# Substitutions in a minibinder against a HEPN domain-containing protein

The target is a HEPN domain-containing protein from Nitrobacteraceae.

Target sequence: MDDDGFLKLTEESNSFSLPQKFERFLVPRPPDMSDEQSLHFYAFSYERAFEQLAERASERWPGGGLLQLPLFYLARHSIELHIKWVIDEFGKYTGEAGLTSGHDLLALWREMQRQFVIAGMPAEEEWGEHCERLIRHMHQMDPTGEMFRYPHDRKGKPFQYTYVEFKGLEKAHHNVTLYCGASLDVLSEYRPY

Starting binder sequence: MRKRRRIKLMQAVKEQMEEYKEAIKELEDDDDDDSYEVVYELKRLADRLKFVLYFLKILLKRQ

Here is the predicted structure of the unmutated complex.
Amino acid sequence: MDDDGFLKLTEESNSFSLPQKFERFLVPRPPDMSDEQSLHFYAFSYERAFEQLAERASERWPGGGLLQLPLFYLARHSIELHIKWVIDEFGKYTGEAGLTSGHDLLALWREMQRQFVIAGMPAEEEWGEHCERLIRHMHQMDPTGEMFRYPHDRKGKPFQYTYVEFKGLEKAHHNVTLYCGASLDVLSEYRPY
Amino acid sequence: MRKRRRIKLMQAVKEQMEEYKEAIKELEDDDDDDSYEVVYELKRLADRLKFVLYFLKILLKRQ
Repeated sequence: MDDDGFLKLTEESNSFSLPQKFERFLVPRPPDMSDEQSLHFYAFSYERAFEQLAERASERWPGGGLLQLPLFYLARHSIELHIKWVIDEFGKYTGEAGLTSGHDLLALWREMQRQFVIAGMPAEEEWGEHCERLIRHMHQMDPTGEMFRYPHDRKGKPFQYTYVEFKGLEKAHHNVTLYCGASLDVLSEYRPY
Repeated sequence: MRKRRRIKLMQAVKEQMEEYKEAIKELEDDDDDDSYEVVYELKRLADRLKFVLYFLKILLKRQ
């Protein structure tokens, strides 16, 4: 039994077990947690994550410059989720289902504005035009949404080196997400008709 | 009737915004994590109501 000593060692190494939670950290949700399986919850979760990370970066925490990539990713994803949430809710109201698939931020913004027109929300107004310019800027610089997640595109070509103006990003995220949320408040609680 | 209703809606938004501001004042001195998150949400909601007023002002002018 050449394996008695080896088997003992393997059994002793197996005594260093991790709790099941460490080995299975992706746990299925209970079936009655539908509120957290929503665009609203996801949009708020990513919004909050961006705001907290931005707050730490603004305090000159070590690695503030190193945080620009995840800060942009979180901001862009938060904005995308807010726009998709608005499209979905307005589509329920208007009866015209909106396109919420994909990651083309400018196409999503245009779809949201289409829903605004159908629902009788203001169009071509100063704050919406400001937010649209912010969305166009993000889209022009990162049309696929990959530039701040990967150093090279899918063909192996490096993305153009770009840095984030922190205060500008923070303000853009603030303005766009609140614009989206306020449109939903008008739709759901403060309807003018 | 629609213009009067929109003015009442704007007044209701302003009242809600003042309620959030009062709640913020009552909670700002607390330094625990739960109070911080509630104050964050109240500030965000108060700021969001400014955009609601903006939208309502435009809709009212369509008269």

All structures and binding effects described here, however plausible, are computed rather than measured.

Step 1. R6Q/Y54L is predicted to impair binding relative to the starting design, which remains the reference. Binder R6 contacts target P192, while Y54, in the second helix, lies against target E125 and W127 and hydrogen-bonds to the E125–W127 segment. Leucine cannot make those side-chain bonds, but the variant is not placed reliably, so the cause is uncertain.

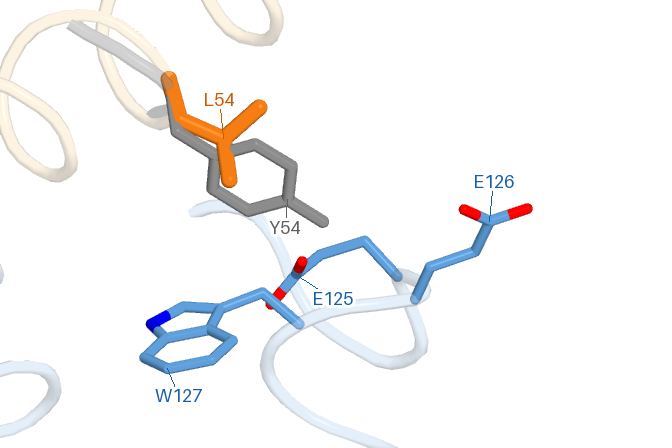
Y54L beside target E125, E126 and W127, with the old side chain gray, the new one orange and target residues blue. Here and below, any dashes link polar atoms that lie close in one sampled model; some don't hold up in repeat predictions, and the text doesn't count them.

Step 2. With E41S/R48S/R62K, modelled binding gets worse, and no dependable pose emerges. In the reference, binder E41 only grazes the target, R62 hydrogen-bonds to the target G120 backbone, and R48 stretches across target L178, G181 and A182 to pair with D185. Serine lacks both the reach and the charge for that last role, a plausible source of the loss.

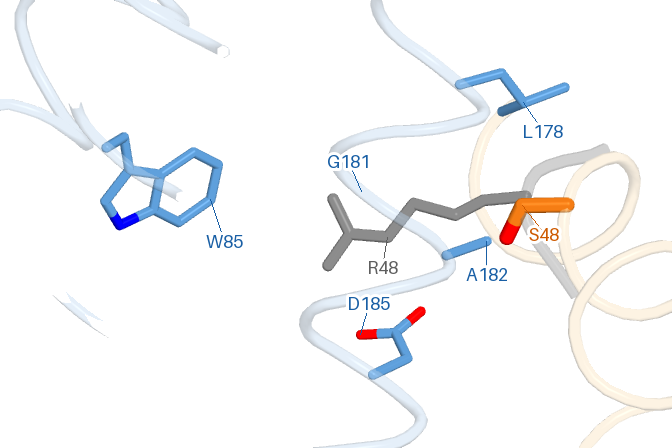
R48S with target L178, G181, A182 and D185.

Step 3. In terms of predicted binding, Y36K/R48K/F55L is neither a gain nor a loss, and the reference stands. K36 gives up the hydrogen bond to target E55, while K48 preserves the salt bridge to target D185. L55 keeps target P122, A182 and V186 but no longer reaches M121, Y179 or S183. These changes may each be mild or may offset one another.

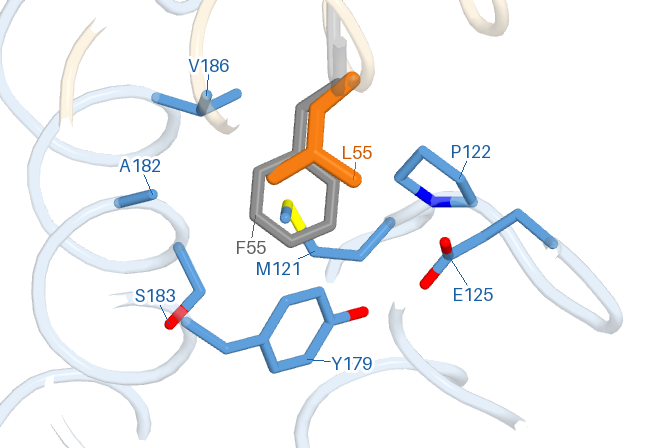
F55L among target M121, P122, Y179, A182, S183 and V186.

Step 4. Y36K/R48K/F51I is predicted to improve binding greatly and becomes the reference. K36 again has no stable partner, and K48 pairs with target D185. I51 occupies the same site as phenylalanine, among target W127, L178, Y179 and A182. Binder D47 gains contact with target H174, while L9, V13 and V52 leave target Y190. Comparison with step 3 points to I51, the retention of F55, or both; the smaller isoleucine may let the helix seat better.

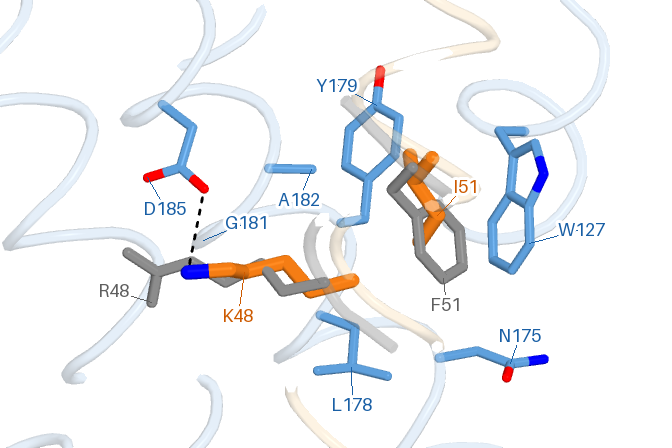
R48K/F51I with target W127, L178, Y179, G181, A182 and D185.

Step 5. With R6L/I58L, modelled binding gets better, and both substitutions join the reference. In the first helix, L6 abandons the salt bridge that R6 now makes with target E189. L58 rests against target P122 and E125, as isoleucine did. The contacts do not explain the gain, although leucine's strong helical preference may contribute.

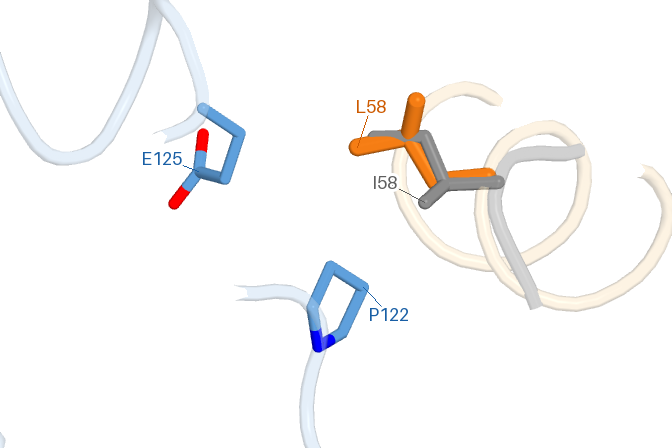
I58L against target P122 and E125.

Step 6. In terms of predicted binding, E37M/K48P/F55K falls far behind the reference, with no credible pose. It removes the charges that pair binder E37 with target R48 and binder K48 with target D185. Proline also tends to break a helix, and K55 brings a charge to a largely nonpolar site. Any of these could be responsible.

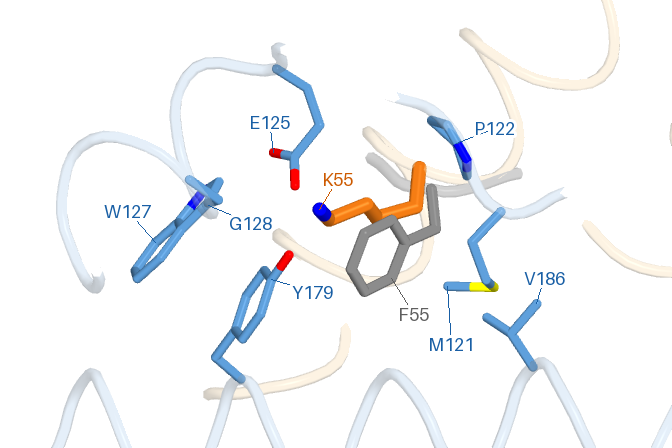
F55K laid onto the reference pose, near target M121, P122, Y179 and V186.

Step 7. E41R/D47N/R62H is predicted to impair binding. R41 forms salt bridges with target E47 and E51 but sits near the like-charged target R48, formerly the partner of E41. N47 loses the hydrogen bond to target H174, and H62 loses those to the target G120 and M121 backbone. The new ion pairs apparently do not compensate.

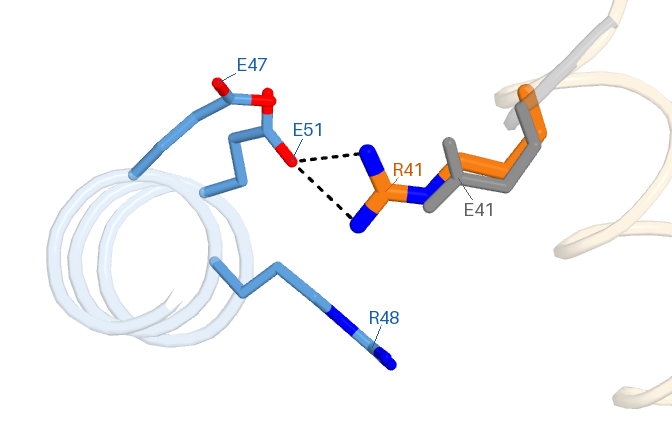
E41R with target E47, R48 and E51.

Step 8. With K48R/F55R/L59M, modelled binding gets much worse, and the binder's position becomes uncertain. Arginine at 48 was accommodated in the starting design, and methionine is a conservative replacement for L59 beside target P122. Suspicion therefore falls on R55, which, like K55, puts a charge where an aromatic ring fitted.

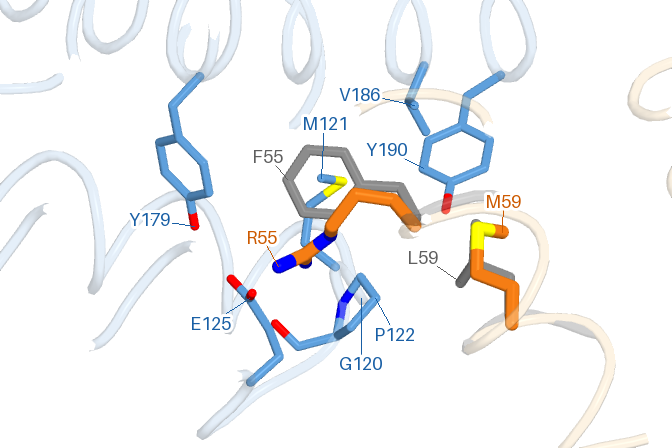
F55R/L59M laid onto the reference pose, near target M121, P122, Y179 and V186.

Step 9. In terms of predicted binding, M1S/Y40R/F55L is about level with the reference and is not adopted. Binder position 1 has no lasting contact either way. R40 trades the tyrosine's contacts with target R48 and E51 for a salt bridge to target E55, and binder R5 gains a hydrogen bond to the target Y190 backbone. L55 retains only target A182 and V186, so leucine again seems tolerable, at least alongside other changes.

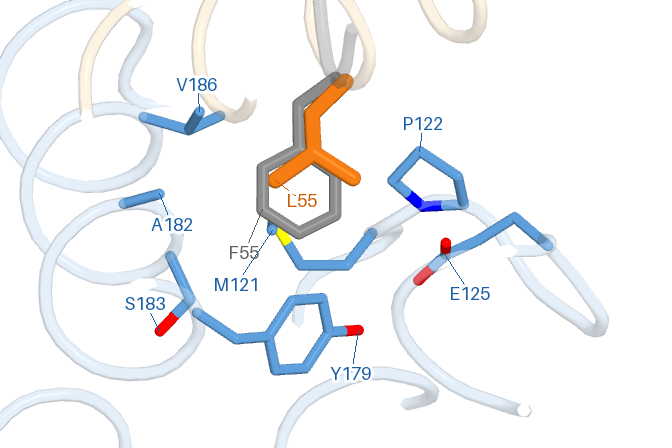
F55L with target M121, P122, Y179, A182 and V186.

Step 10. R5E/Y40H is predicted to impair binding. Binder R5 only brushes target E189, and E5 finds no steady partner. H40 scarcely reaches target E51, whereas tyrosine lay against both R48 and E51. The binder shifts, and its R2 picks up target Y190 and R191, evidently without making up the loss.

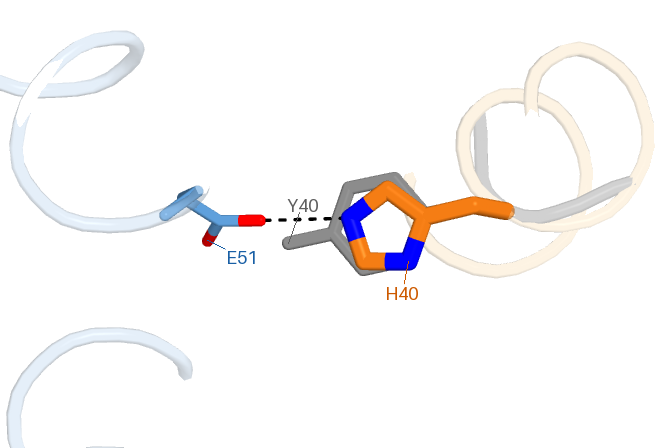
Y40H near target E51, with the earlier binder laid onto the new pose.

Step 11. With Y54E/R62E, modelled binding gets much worse, and no reliable pose is found. E54 replaces the ring that lay on target E125 and W127 with a negative charge, which target E125 and E126 may repel. E62 cannot donate the hydrogen bonds that arginine made to the backbone of target G120 and M121.

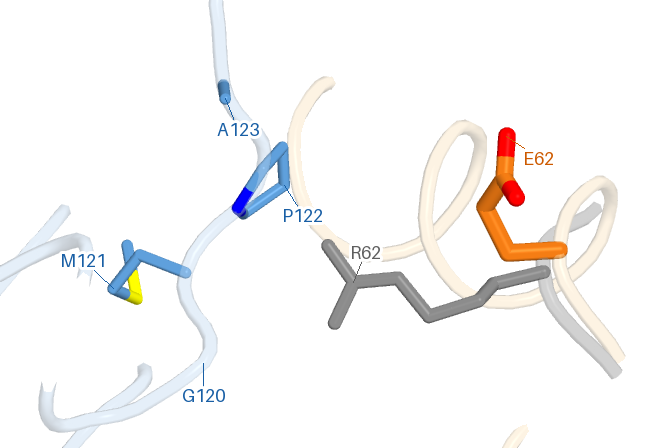
R62E laid onto the reference pose, near target G120, M121 and P122.

Step 12. In terms of predicted binding, Y54E/F55L is a large setback. The pose shifts, E54 holds no stable contact, and L55 keeps only target A182 and V186. Because F55L appears in the neutral steps 3 and 9, Y54E is the likelier cause.

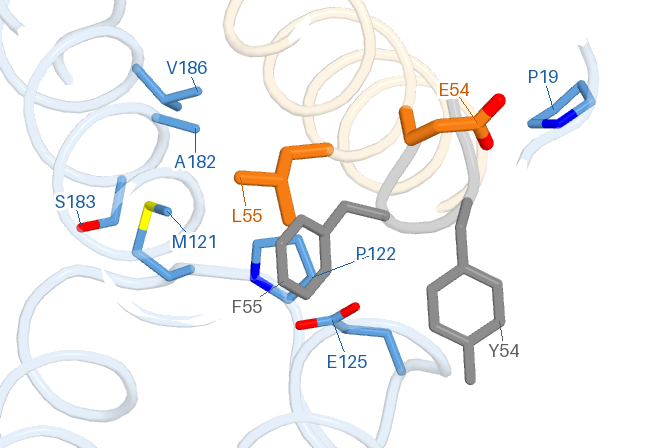
Y54E/F55L with target M121, P122, E125, A182 and V186.

Step 13. E37Y/F55I is predicted to impair binding. Y37 forfeits the salt bridge to target R48, and I55 loses target Y179 and S183. Binder Y40 and R44 also stop packing against target E51 and E47, respectively. Since I55 keeps more of its site than the tolerated leucine does, the lost ion pair may matter, although isoleucine's different shape could too.

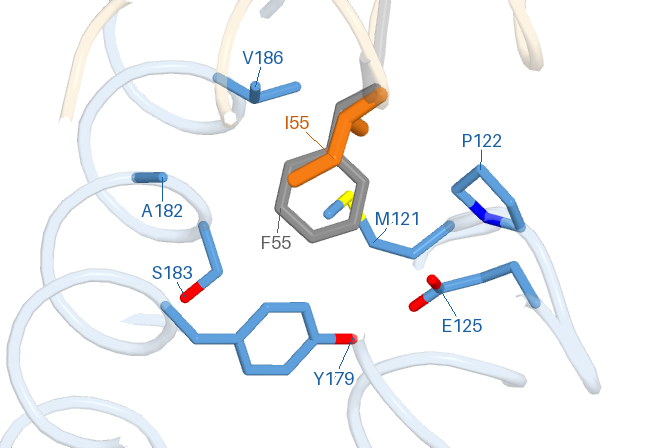
F55I among target M121, P122, Y179, A182, S183 and V186.

Step 14. With R44H/L58W/L59M, modelled binding gets worse. Binder R44 forms salt bridges with target E47 and E51 and a hydrogen bond to T177; the shorter, mostly neutral H44 instead hydrogen-bonds to E51 and touches H174. W58 keeps target P122 but loses E125, and binder R62 releases the target G120 backbone. M59 adds target M121 and P192, seemingly too little to compensate.

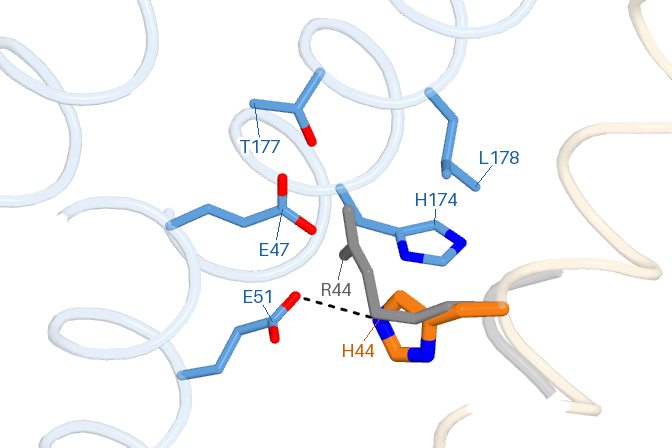
R44H with target E47, E51, H174, T177 and L178.

Step 15. In terms of predicted binding, I51F/V52Y is far inferior to the reference and cannot be placed with confidence. F51 restores the starting residue, possibly undoing part of the gain in step 4. V52 sits against target A182 and D185, where a tyrosine ring may be too bulky.

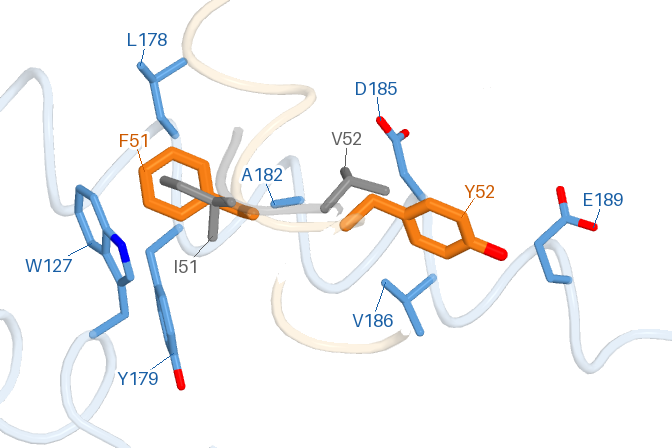
I51F/V52Y laid onto the reference pose, near target W127, L178, Y179, A182 and D185.

Step 16. Y40W/R44A/I51L is predicted to impair binding greatly. W40 and L51 touch the same target residues as their predecessors, but A44 loses the interactions with target E47, E51 and T177, and binder D47 leaves target H174. R44A is the most visible loss, though a poorer fit at 40 or 51 is not excluded.

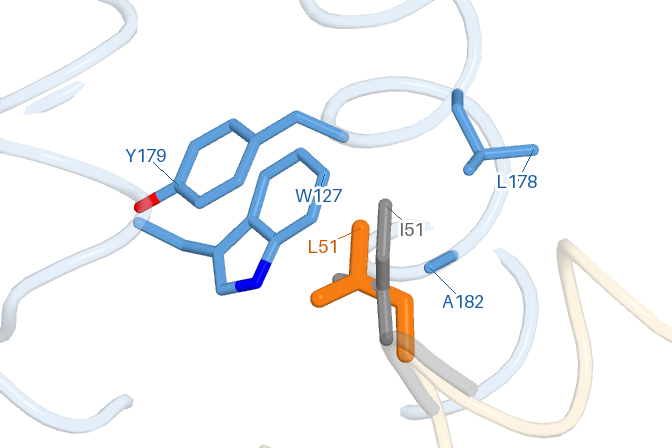
I51L among target W127, L178, Y179 and A182.

Step 17. With K48L/Y54L, modelled binding gets much worse, with no trustworthy pose. Leucine can offer neither the charge that binder K48 presents to target D185 nor the ring and hydroxyl that Y54 presents to the target E125–W127 segment. The two effects cannot be separated.

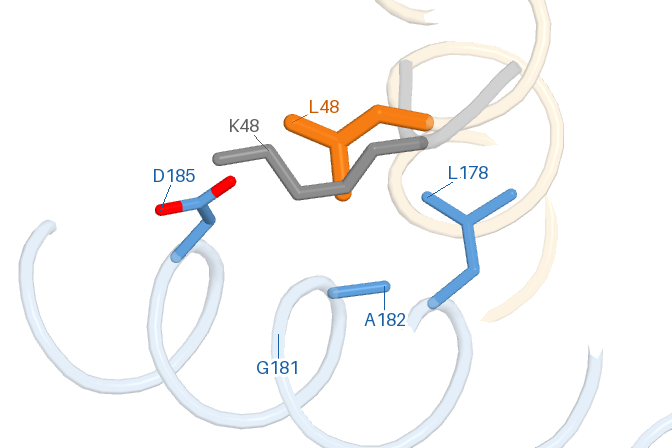
K48L with target L178, G181, A182 and D185.

Step 18. In terms of predicted binding, E37D/E41P/R44M is a decline from the reference. Neither D37 nor P41 maintains a salt bridge with target R48, suggesting that length matters at 37 as well as charge; proline may also distort the helix. M44 lies against target H174 and L178 but cannot pair with E47 or E51.

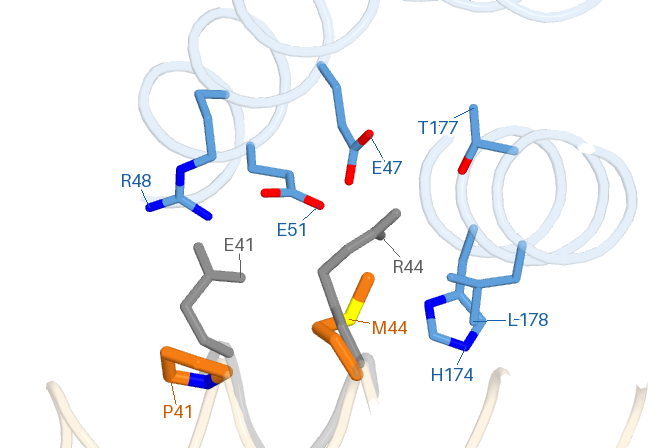
E41P/R44M with target E47, R48, E51, H174 and L178.

The best design is the reference from step 5, carrying R6L/Y36K/R48K/F51I/I58L. It has a confidently modelled interface and is predicted to bind far better than the starting design.

Final binder sequence: MRKRRLIKLMQAVKEQMEEYKEAIKELEDDDDDDSKEVVYELKRLADKLKIVLYFLKLLLKRQ

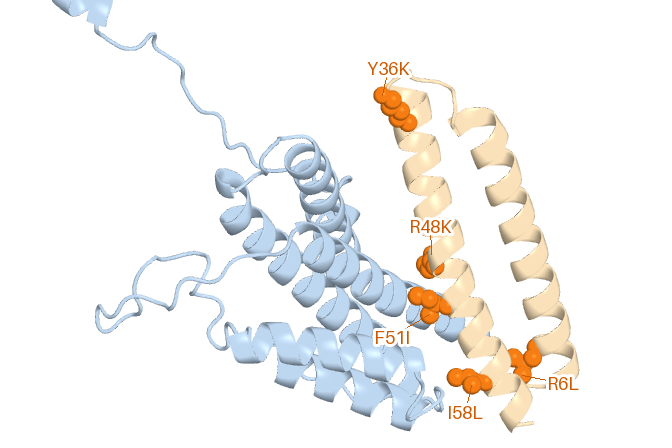
The final complex, with the target pale blue, the binder pale orange and side chains that differ from the start as orange spheres.

The predictions favor an interface carried by the binder's second helix, although every preference is inferred from combined substitutions. Its core is nonpolar: isoleucine at 51 against target W127, L178 and Y179, a compact valine at 52, and phenylalanine at 55 between target P122 and V186, where leucine appears tolerable. Leucines at 58 and 59 cover target P122, and tyrosine at 54 suits target E125–W127.

Around this core, the predictions favor complementary polar groups: glutamates at 37 and 41 for target R48, arginine at 44 for target E47 and E51, aspartate at 47 for target H174, lysine at 48 for target D185, and arginine at 62 for the target G120–M121 backbone. Position 40 accepts tyrosine or, apparently, arginine, while 6 and 36 need not touch the target. Predicted binding is poorer in designs with a charge at 55, glutamate or leucine at 54, tyrosine at 52, proline within the helix, or no positive charge at 44 or 48.